# An antibody Fv against a CheY-like receiver domain

The target is a CheY chemotaxis protein, or CheY-like receiver domain, from Chitinophagaceae.

Target sequence (its residues carry no prefix): MQAKTACKKVIYWADDDIDDLELFREVLNEVAPEYELHQFFHGKLLLEHLEKLNGAGFPSLIILDMNMPVMDGRETLTQLQKEERYKTIPKVVFTTSDSEMDKMFCDWMHTEMLTKPYTYESLEQVLLKMLSYCKE

Starting Fv (heavy chain H: and light chain L:, each numbered sequentially): VH: QVQLQESGPGLVKPSQTLSLTCTVSAYSITGTDYWNWIRQHPGKGLEWIGYILGRENTVYNPSLKSRVTISRDTSKNQFSLKLSSVTAADTAVYYCARLSSKDKSFSWGQGTTLTVSS VL: DIQMTQSPSSLSASVGDRVTITCRASQNIDNYLAWYQQKPGKVPKPLIYSASSLQSGVPSRFSGSGSGTDFTLTISSLQPEDVATYFCHQLYSFPFTFGAGTKLELK

Structure prediction before any mutation:
């Protein structure tokens, strides 16, 4: 059962090491202060959290890095898409990878793959694109 | 450096609800960190109780799930533990703790002893 | 639940000794292990994260090693202020679990 989140929307981000996390938070607060960003160290913790979640609804968006230890983004996305209750959660892969195999995998999974930015201007544009995938 | 301070009644009677509050200083409880409760029983090891992430996303230790509620009050920069139907087995030192995504380790509060006794 | 087994439960050592404490996980936890130092009447202090990364402000005589299931905390040259109980815990899977601790005493 999905709980209604009347005041704040949440974004989950599974990534072992988020470079520029504070910059992401700053830009997010500027462009969409109604969102909270929650990091998970790896895909296994993300999935276990969703399974054990009490009271709150699912996130508006899940961001996955492709190259994580324990359970990489490929495995995590596969598990999320197998579960009917998780299938409807919008997902985006956000990674430094430019592998054609990863691009083909994401396309097959009907999931956008975005490249991590190197500048503030690029970061804002990427964040706005990610927010366009968020479910109300 | 973040500082955490537990407060609570010290003594609770059996079958009552234990209620503890953690006050956080020098850091906002909003954001990406996990706000945990952990307890240490007399002569025994540490037991993770659960955490709150964001406004109301909680995960509890299955051993305590039916009796535990963790909540936060962002206006006071506090988060709280309620443990219902306590028994003598719930006597412990209770710690609040921040789990930082960057450090991947707990920053511990001061701890508060809670005794369940008639 | 992932069980964390520490050994030894206690040990005595002299100033200058090399001290080794081990922690074994009941299943693979990769490098999601942290070490803590707790002195009597004090709160636990983080020493090591990600199995081998030294926390800021922790003396370089402390080091961690291992991955998977077997982990080691080493104090290269014991100092009097290192008398404490040392705990490990895993951040791999819920519920988070702790070792029972190793009590280190001087001499």
């Amino acid at each position: 059962m999905q709980a209604k989140t009347a005041c704040k929307k949440v974004i989950y981000w599974a990534d072992d090491d988020i470079d520029d996390l504070e910059l992401f938070r700053e830009v997010l607060n500027e462009v969409a202060p109604e969102y909270e960003l929650h990091q998970f160290f790896h895909g296994k913790l993300l999935l276990e959290h969703l399974e054990k979640l009490n009271g709150a609804g699912f996130p508006s968006l899940i961001i996955l890095d492709m190259n994580m230890p324990v359970m990489d983004g490929r495995e995590t996305l596969t598990q999320l898409q197998k579960e009917e209750r998780y299938k409807t959660i919008p997902k985006v892969v956000f990674t430094t990878s430019d592998s054609e195999m990863d691009k083909m995998f994401c396309d097959w999974m009907h999931t956008e793959m975005l490249t991590k930015p190197y500048t503030y201007e690029s970061l804002e544009q990427v964040l706005l694109k990610m927010l366009s995938y968020c479910k109300e | 450096q973040v500082q955490l301070q537990e407060s609570g009644p010290g003594l609770v009677k059996p079958s009552q609800t234990l209620s503890l509050t953690c006050t956080v200083s020098a850091y906002s409880i909003t954001g990406t960190d996990y706000w945990n409760w952990i307890r240490q029983h007399p002569g025994k090891g540490l037991e993770w109780i659960g955490y709150i992430l964001g406004r109301e996303n909680t995960v509890y230790n299955p051993s305590l799930k039916s009796r535990v509620t963790i909540s936060r009050d962002t206006s006071k920069n506090q988060f709280s533990l309620k443990l219902s139907s306590v028994t003598a087995a719930d006597t412990a030192v209770y710690y609040c703790a921040r789990l930082s995504s960057k450090d991947k380790s707990f920053s511990w509060g001061q701890g508060t002893t809670l005794t369940v006794s008639s | 639940d992932i069980q964390m087994t520490q050994s030894p439960s206690s040990l005595s050592a002299s100033v200058g000794d090399r001290v080794t404490i081990t922690c074994r996980a009941s299943q693979n936890i990769d490098n999601y292990l942290a070490w803590y130092q707790q002195k009597p009447g004090k709160v636990p202090k983080p020493l090591i994260y990600s199995a081998s990364s030294l926390q800021s402000g922790v003396p370089s005589r402390f080091s961690g090693s291992g991955s998977g299931t077997d982990f080691t905390l080493t104090i290269s040259s014991l100092q009097p202020e290192d008398v404490a109980t040392y705990f490990c815990h895993q951040l791999y899977s819920f519920p988070f679990t702790f070792g029972a601790g190793t009590k280190l005493e001087l001499k």

Every structure and outcome here comes from a computer prediction, and nothing has been measured at the bench.

## The light-chain loops and CDR-H3

We begin with L:Tyr92→Asp in CDR-L3. The tyrosine rests against Lys44 and Val70, and its backbone hydrogen-bonds to His42. So here's the deal: predicted binding is much worse. The model finds no reliable placement for this design. Aspartate might seem a good partner for Lys44, but it probably cannot replace the ring's broad contact with nonpolar carbon.

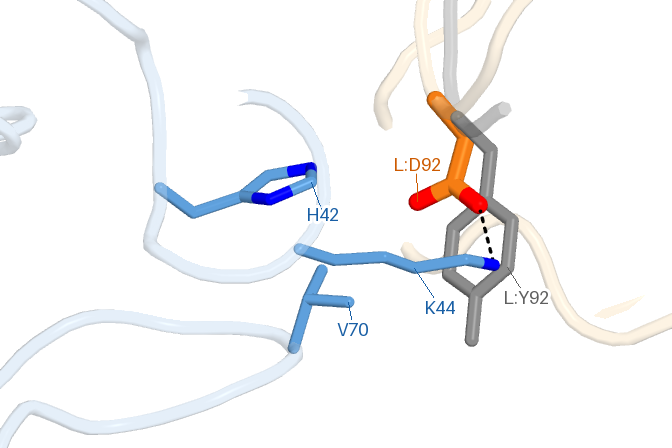
L:Tyr92→Asp near His42, Lys44 and Val70, with the old side chain gray, the new one orange and target residues blue, as in all the close-ups. The close-ups each come from a single predicted structure, whose polar contacts are dashed; the text counts only contacts that most of the models share.

Next is L:Tyr32→Lys in CDR-L1, where the ring lies against Phe41, His42, Pro69 and Val70. Once this replacement is made, the binder is expected to grip far more loosely than the baseline, our best design so far. Its position on the target becomes uncertain. A flexible, charged chain is likely a poor substitute for a flat ring on this largely nonpolar patch.

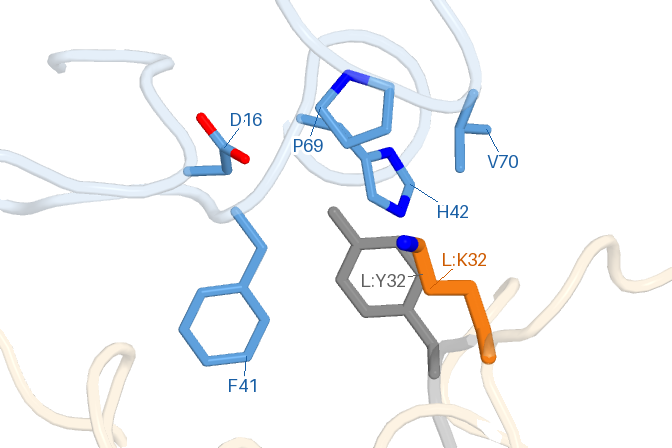
L:Tyr32→Lys with Asp16, Phe41, His42, Pro69 and Val70.

In CDR-H3, H:Ser101→Phe replaces a small residue that nestles against Gln39 and Phe41. My guess, going by the prediction, is that binding weakens sharply. No dependable complex emerges. Stacking on Phe41 sounds attractive, but there may be no room for another ring.

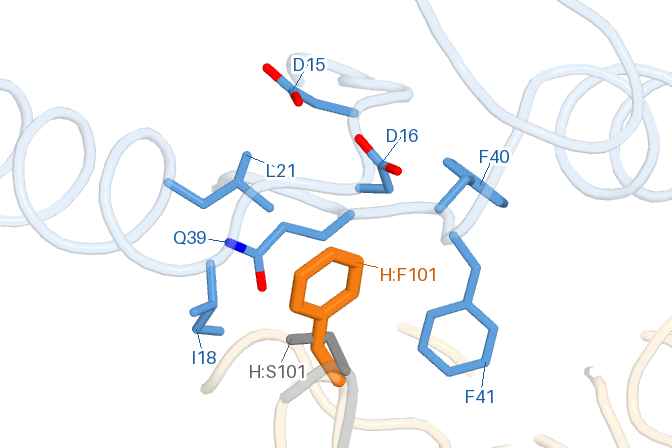
H:Ser101→Phe among Asp15, Asp16, Ile18, Leu21, Gln39, Phe40 and Phe41.

L:Tyr32→Leu returns to the ring covering Phe41, His42, Pro69 and Val70. With leucine in place, note that the modelled binder plausibly binds much worse. The docking is again unresolved. Since an uncharged replacement also fares badly, I infer that the site favors tyrosine's reach and flat shape.

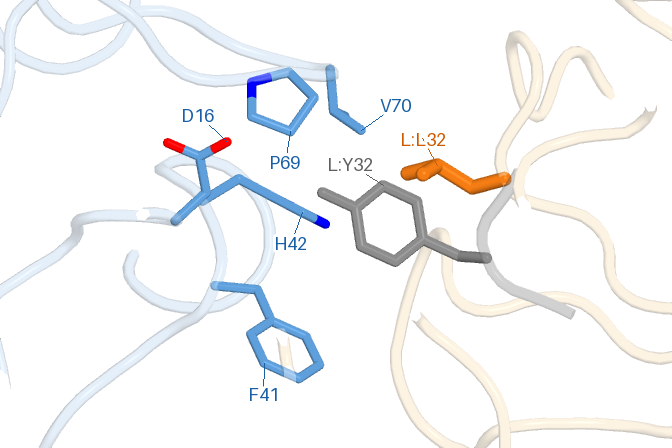
L:Tyr32→Leu with Asp16, Phe41, His42, Pro69 and Val70.

L:Tyr92→Gln puts a neutral amide where the ring meets Lys44 and Val70. Here's the deal with this design: it is predicted to bind far worse, and it has no trustworthy orientation. Both glutamine and aspartate keep the backbone group that bonds to His42, so the missing ring is the likelier common problem.

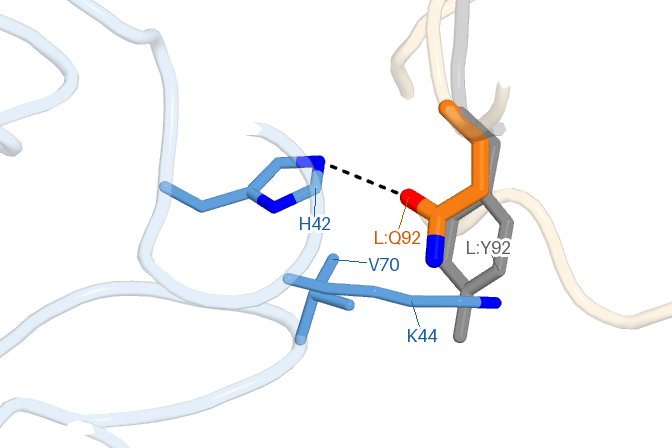
L:Tyr92→Gln beside His42, Lys44 and Val70.

Next door, L:Ser93→Gly removes the side chain of a residue that hydrogen-bonds to Glu48. Once it is gone, the computed grip is much looser than the baseline's. The model cannot settle on a complex. Losing the hydroxyl may cost that bond, and glycine may also make the loop floppier.

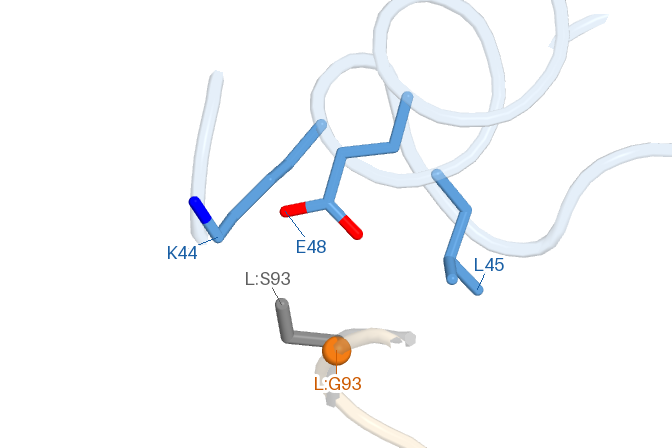
L:Ser93→Gly laid onto the earlier design's pose, with Lys44, Leu45 and Glu48.

H:Leu99→Ile changes the shape of a CDR-H3 side chain that touches Phe41. My guess from the model is that this weakens binding. The resulting arrangement is too uncertain to read contacts from. Isoleucine branches closer to the backbone, which could disturb the base of the loop.

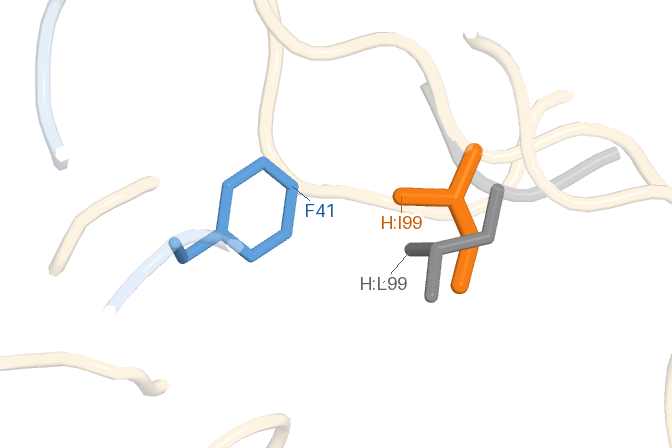
H:Leu99→Ile next to Phe41.

L:Leu91→Phe enlarges a CDR-L3 residue that only grazes Phe41, His42 and Leu45. With it in place, the prediction is that the binder plausibly binds worse. The new ring does pack against Phe41, but H:Lys104 loses its own contact there. The two may compete for space, so adding a contact need not bring a net gain.

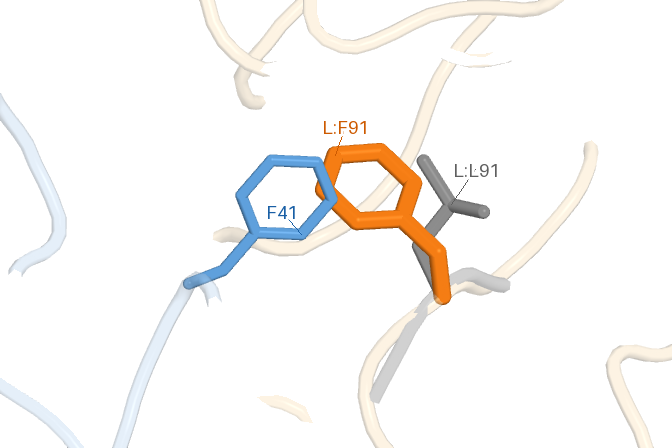
L:Leu91→Phe next to Phe41.

## CDR-H1 and CDR-H2

H:Arg55→Asp reverses a charge in CDR-H2, where the arginine brushes Cys7, Lys8 and Glu36. So here's the deal: this design is predicted to bind better, and it becomes the baseline.

The aspartate still only skims Cys7 and Lys8. Elsewhere, H:Thr30 gains contact with Lys8 and Glu36, and the backbone of H:Thr32 hydrogen-bonds to His38. Meanwhile H:Leu53 leaves Phe40, and H:Leu99 leaves Phe41. A short acidic residue may suit the neighborhood of Lys8 and let the loops settle differently, although no salt bridge from it appears.

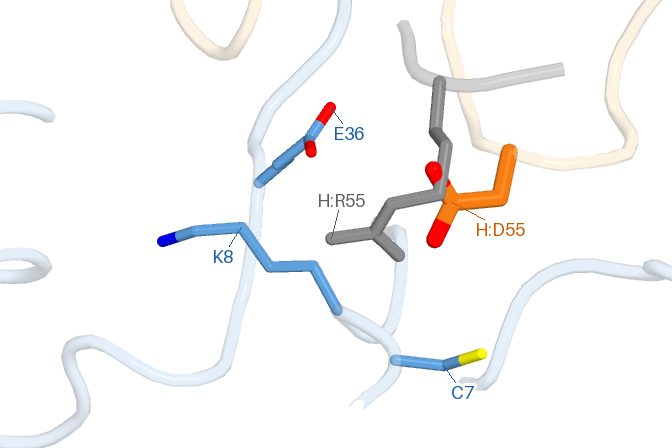
H:Arg55→Asp near Cys7, Lys8 and Glu36.

With that aspartate carried forward, H:Tyr27→His alters a CDR-H1 residue in faint contact with Arg25. Once the replacement is made, the binder is expected to hold more loosely than the baseline. Histidine makes no lasting contact with the target. H:Thr32 loses hydrogen bonds to Arg25 and His38, while H:Leu53 regains Phe40. The tyrosine may help shape its loop, but these shifts do not establish the cause.

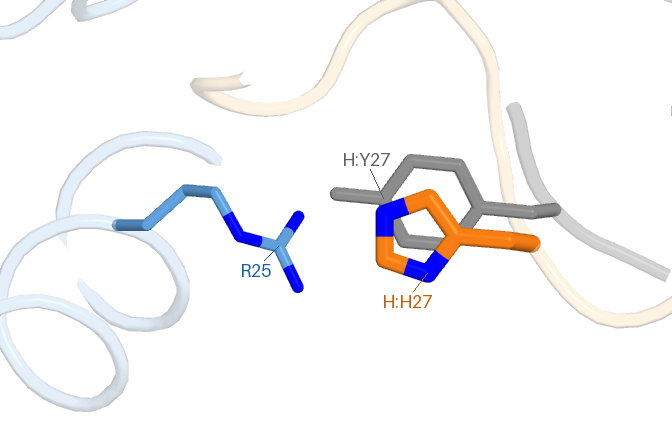
H:Tyr27→His near Arg25.

Back in CDR-H2, H:Glu56→Leu replaces an acid that lightly touches Leu53, Ala56 and Gly57 of the target. My guess, following the computation, is that binding weakens greatly. The new leucine merely brushes Leu53 and Gly57, and the same H:Thr32 hydrogen bonds disappear. It seems to gain no useful burial, though the contacts do not explain so large a drop.

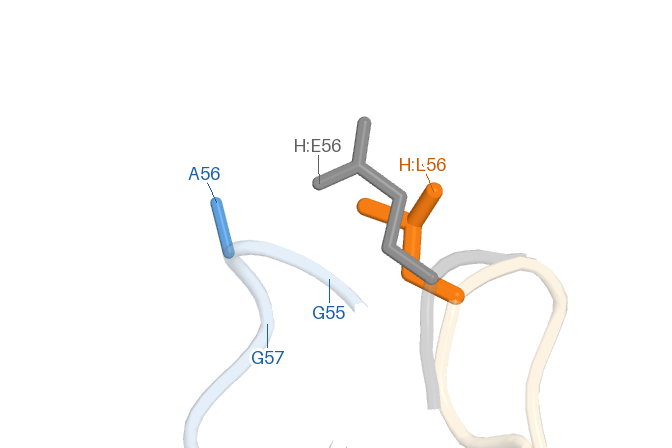
H:Glu56→Leu beside Gly55, Ala56 and Gly57.

H:Leu53→Phe enlarges a side chain that, in the baseline, sits against Tyr12, His38 and His49. Note that with the ring in place, the modelled binder plausibly binds much worse. No convincing binding mode is found. Leucine probably fills the space among these target rings already, leaving too little for phenylalanine.

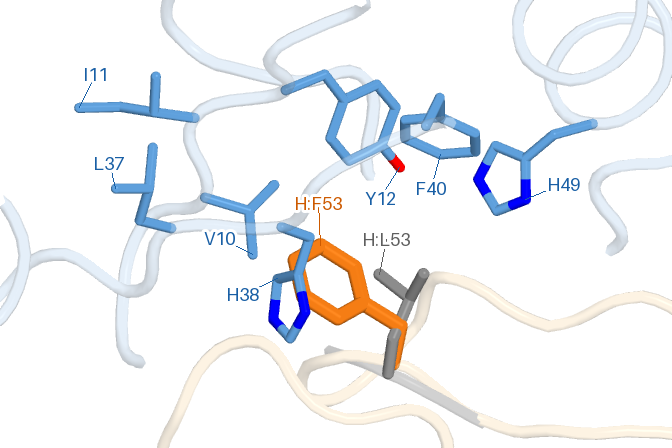
H:Leu53→Phe laid onto the earlier design's pose, among Val10, Ile11, Tyr12, Leu37, His38, Phe40 and His49.

## CDR-L3 at the helix and CDR-H3 at Phe41

L:Phe94→Ser changes a residue lying along a target helix, against Leu45, Glu48, His49 and Lys52, with its backbone hydrogen-bonded to Glu48. Here's the deal with serine: predicted binding is far worse. The model cannot place the Fv with confidence. A small polar side chain presumably leaves this stretch of helix uncovered.

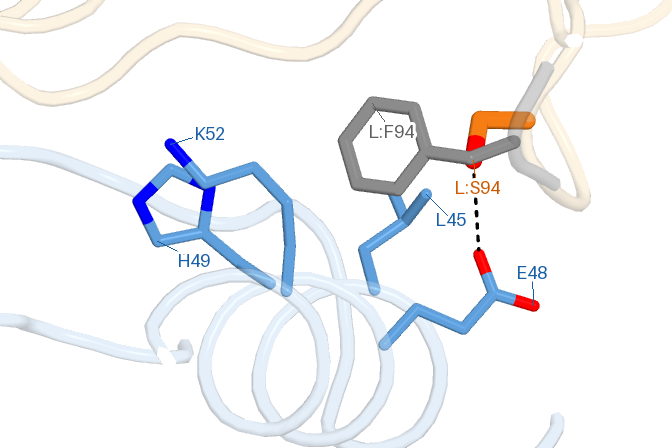
L:Phe94→Ser facing Leu45, Glu48, His49 and Lys52.

L:Phe94→Ala trims the same helix-covering ring to a methyl group. Once that is done, the expected grip is much looser than the baseline's, and the placement is again doubtful. Alanine is nonpolar, so the shared shortcoming with serine is probably too little bulk.

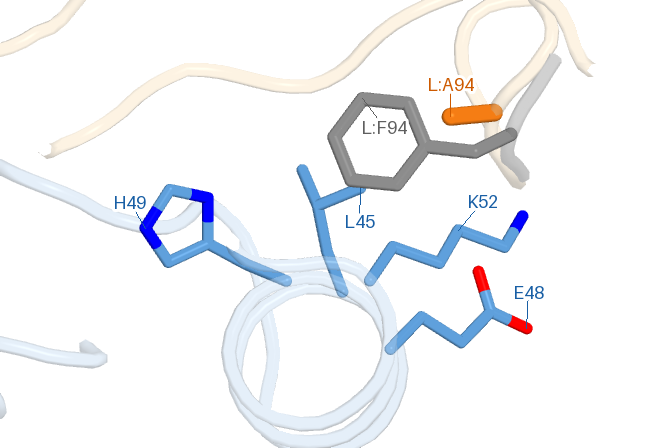
L:Phe94→Ala facing Leu45, Glu48, His49 and Lys52.

In CDR-H3, H:Lys104→Phe replaces a lysine that leans on Phe41. My guess, on the model's evidence, is that binding weakens badly. There is no well-defined complex to inspect. Lysine can offer its carbon chain to Phe41 and its positive tip to nearby Asp16, a combination phenylalanine lacks.

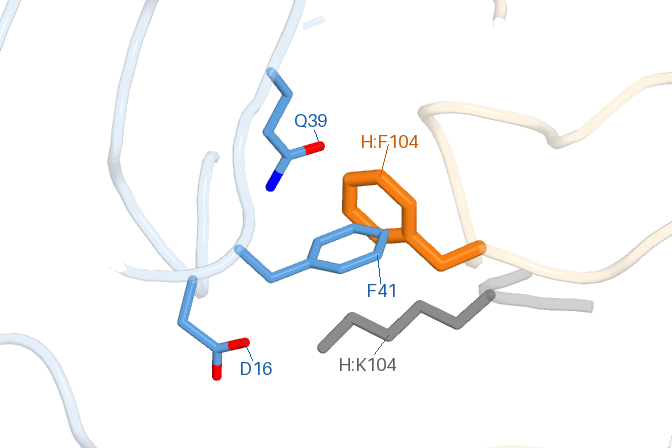
H:Lys104→Phe laid onto the earlier design's pose, with Asp16, Gln39 and Phe41.

H:Lys104→Tyr offers a ring with a hydroxyl in place of that lysine against Phe41. With it in place, the computed result is that the binder plausibly binds far worse. Its docking stays uncertain too. Both aromatic replacements suggest that the site prefers a slender, flexible chain, a positive charge, or both.

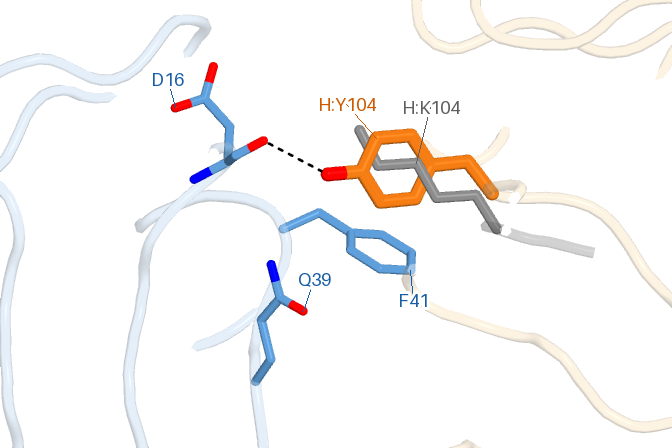
H:Lys104→Tyr with Asp16, Gln39 and Phe41.

L:Phe94→Leu puts a branched aliphatic group where the ring meets Leu45, Glu48, His49 and Lys52. So here's the deal with leucine: it is predicted to bind much better, and this design becomes the baseline.

Leucine keeps all those contacts and the backbone hydrogen bond to Glu48. L:Phe96 now packs against Leu45, as it did at the start, and H:Leu53 returns to Phe40. H:Thr30 leaves Lys8, and H:Thr32 gives up its hydrogen bonds to Arg25 and His38, so those bonds appear dispensable. Leucine probably supplies the bulk that serine and alanine lack, while letting its neighbors sit closer than phenylalanine does.

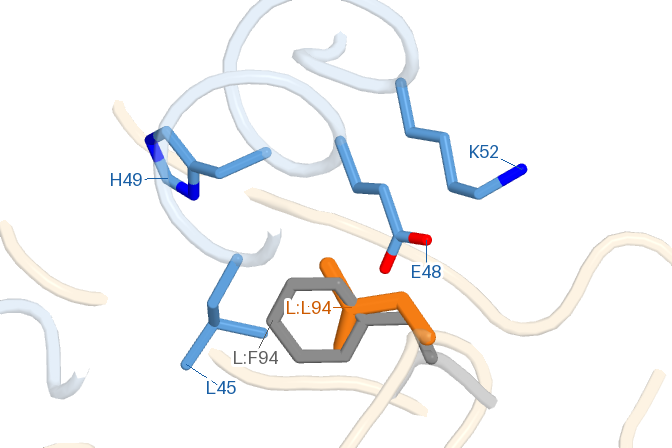
L:Phe94→Leu facing Leu45, Glu48, His49 and Lys52.

## The whole interface

The best design overall carries H:Arg55→Asp and L:Phe94→Leu. It is predicted to bind far better than the starting Fv, with a confidently modelled interface.

Its sequence is: VH: QVQLQESGPGLVKPSQTLSLTCTVSAYSITGTDYWNWIRQHPGKGLEWIGYILGDENTVYNPSLKSRVTISRDTSKNQFSLKLSSVTAADTAVYYCARLSSKDKSFSWGQGTTLTVSS VL: DIQMTQSPSSLSASVGDRVTITCRASQNIDNYLAWYQQKPGKVPKPLIYSASSLQSGVPSRFSGSGSGTDFTLTISSLQPEDVATYFCHQLYSLPFTFGAGTKLELK

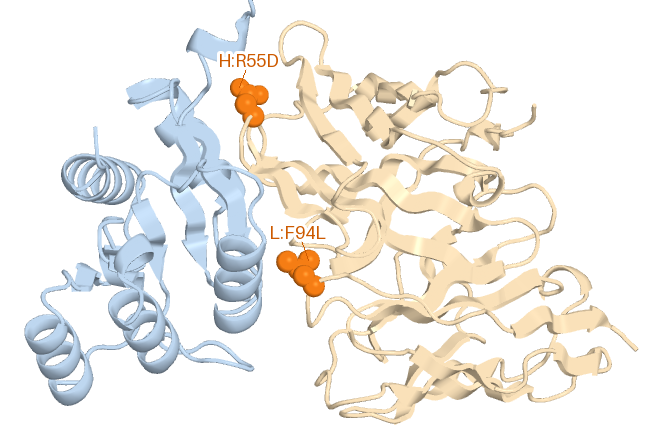
The final complex, with the target pale blue, the binder pale orange and the replaced side chains H:Asp55 and L:Leu94 as orange spheres.

So what does this target want? Along the helix from Leu45 to Lys52, the predictions favor a medium-sized hydrophobic residue at L:94, with leucine ahead of phenylalanine and both well ahead of small residues. They also favor keeping L:Ser93 for its hydrogen bond to Glu48.

Around Phe41, His42 and Val70, they favor the tyrosine rings at L:32 and L:92. Beside these, they prefer a small H:Ser101, leucines at L:91 and H:99, and H:Lys104, which in the final model touches Phe41 and hydrogen-bonds to the backbone of Asp16.

At the target's strands, they favor H:Leu53 against His38 and Phe40, the acidic H:Asp55 and H:Glu56 near the rim, and H:Tyr27 retained in the neighboring loop. Hydrogen bonds from H:Tyr34, H:Tyr51, H:Asn57 and H:Thr58 also hold the modelled interface, along with a salt bridge from H:Arg72 to Glu36, though none of these binder positions is varied here.

The predictions argue against stripping away the light-chain tyrosines, shrinking L:94 to serine or alanine, or crowding new aromatic rings around Phe41 and His38. Above all, they favor side chains sized to the space available.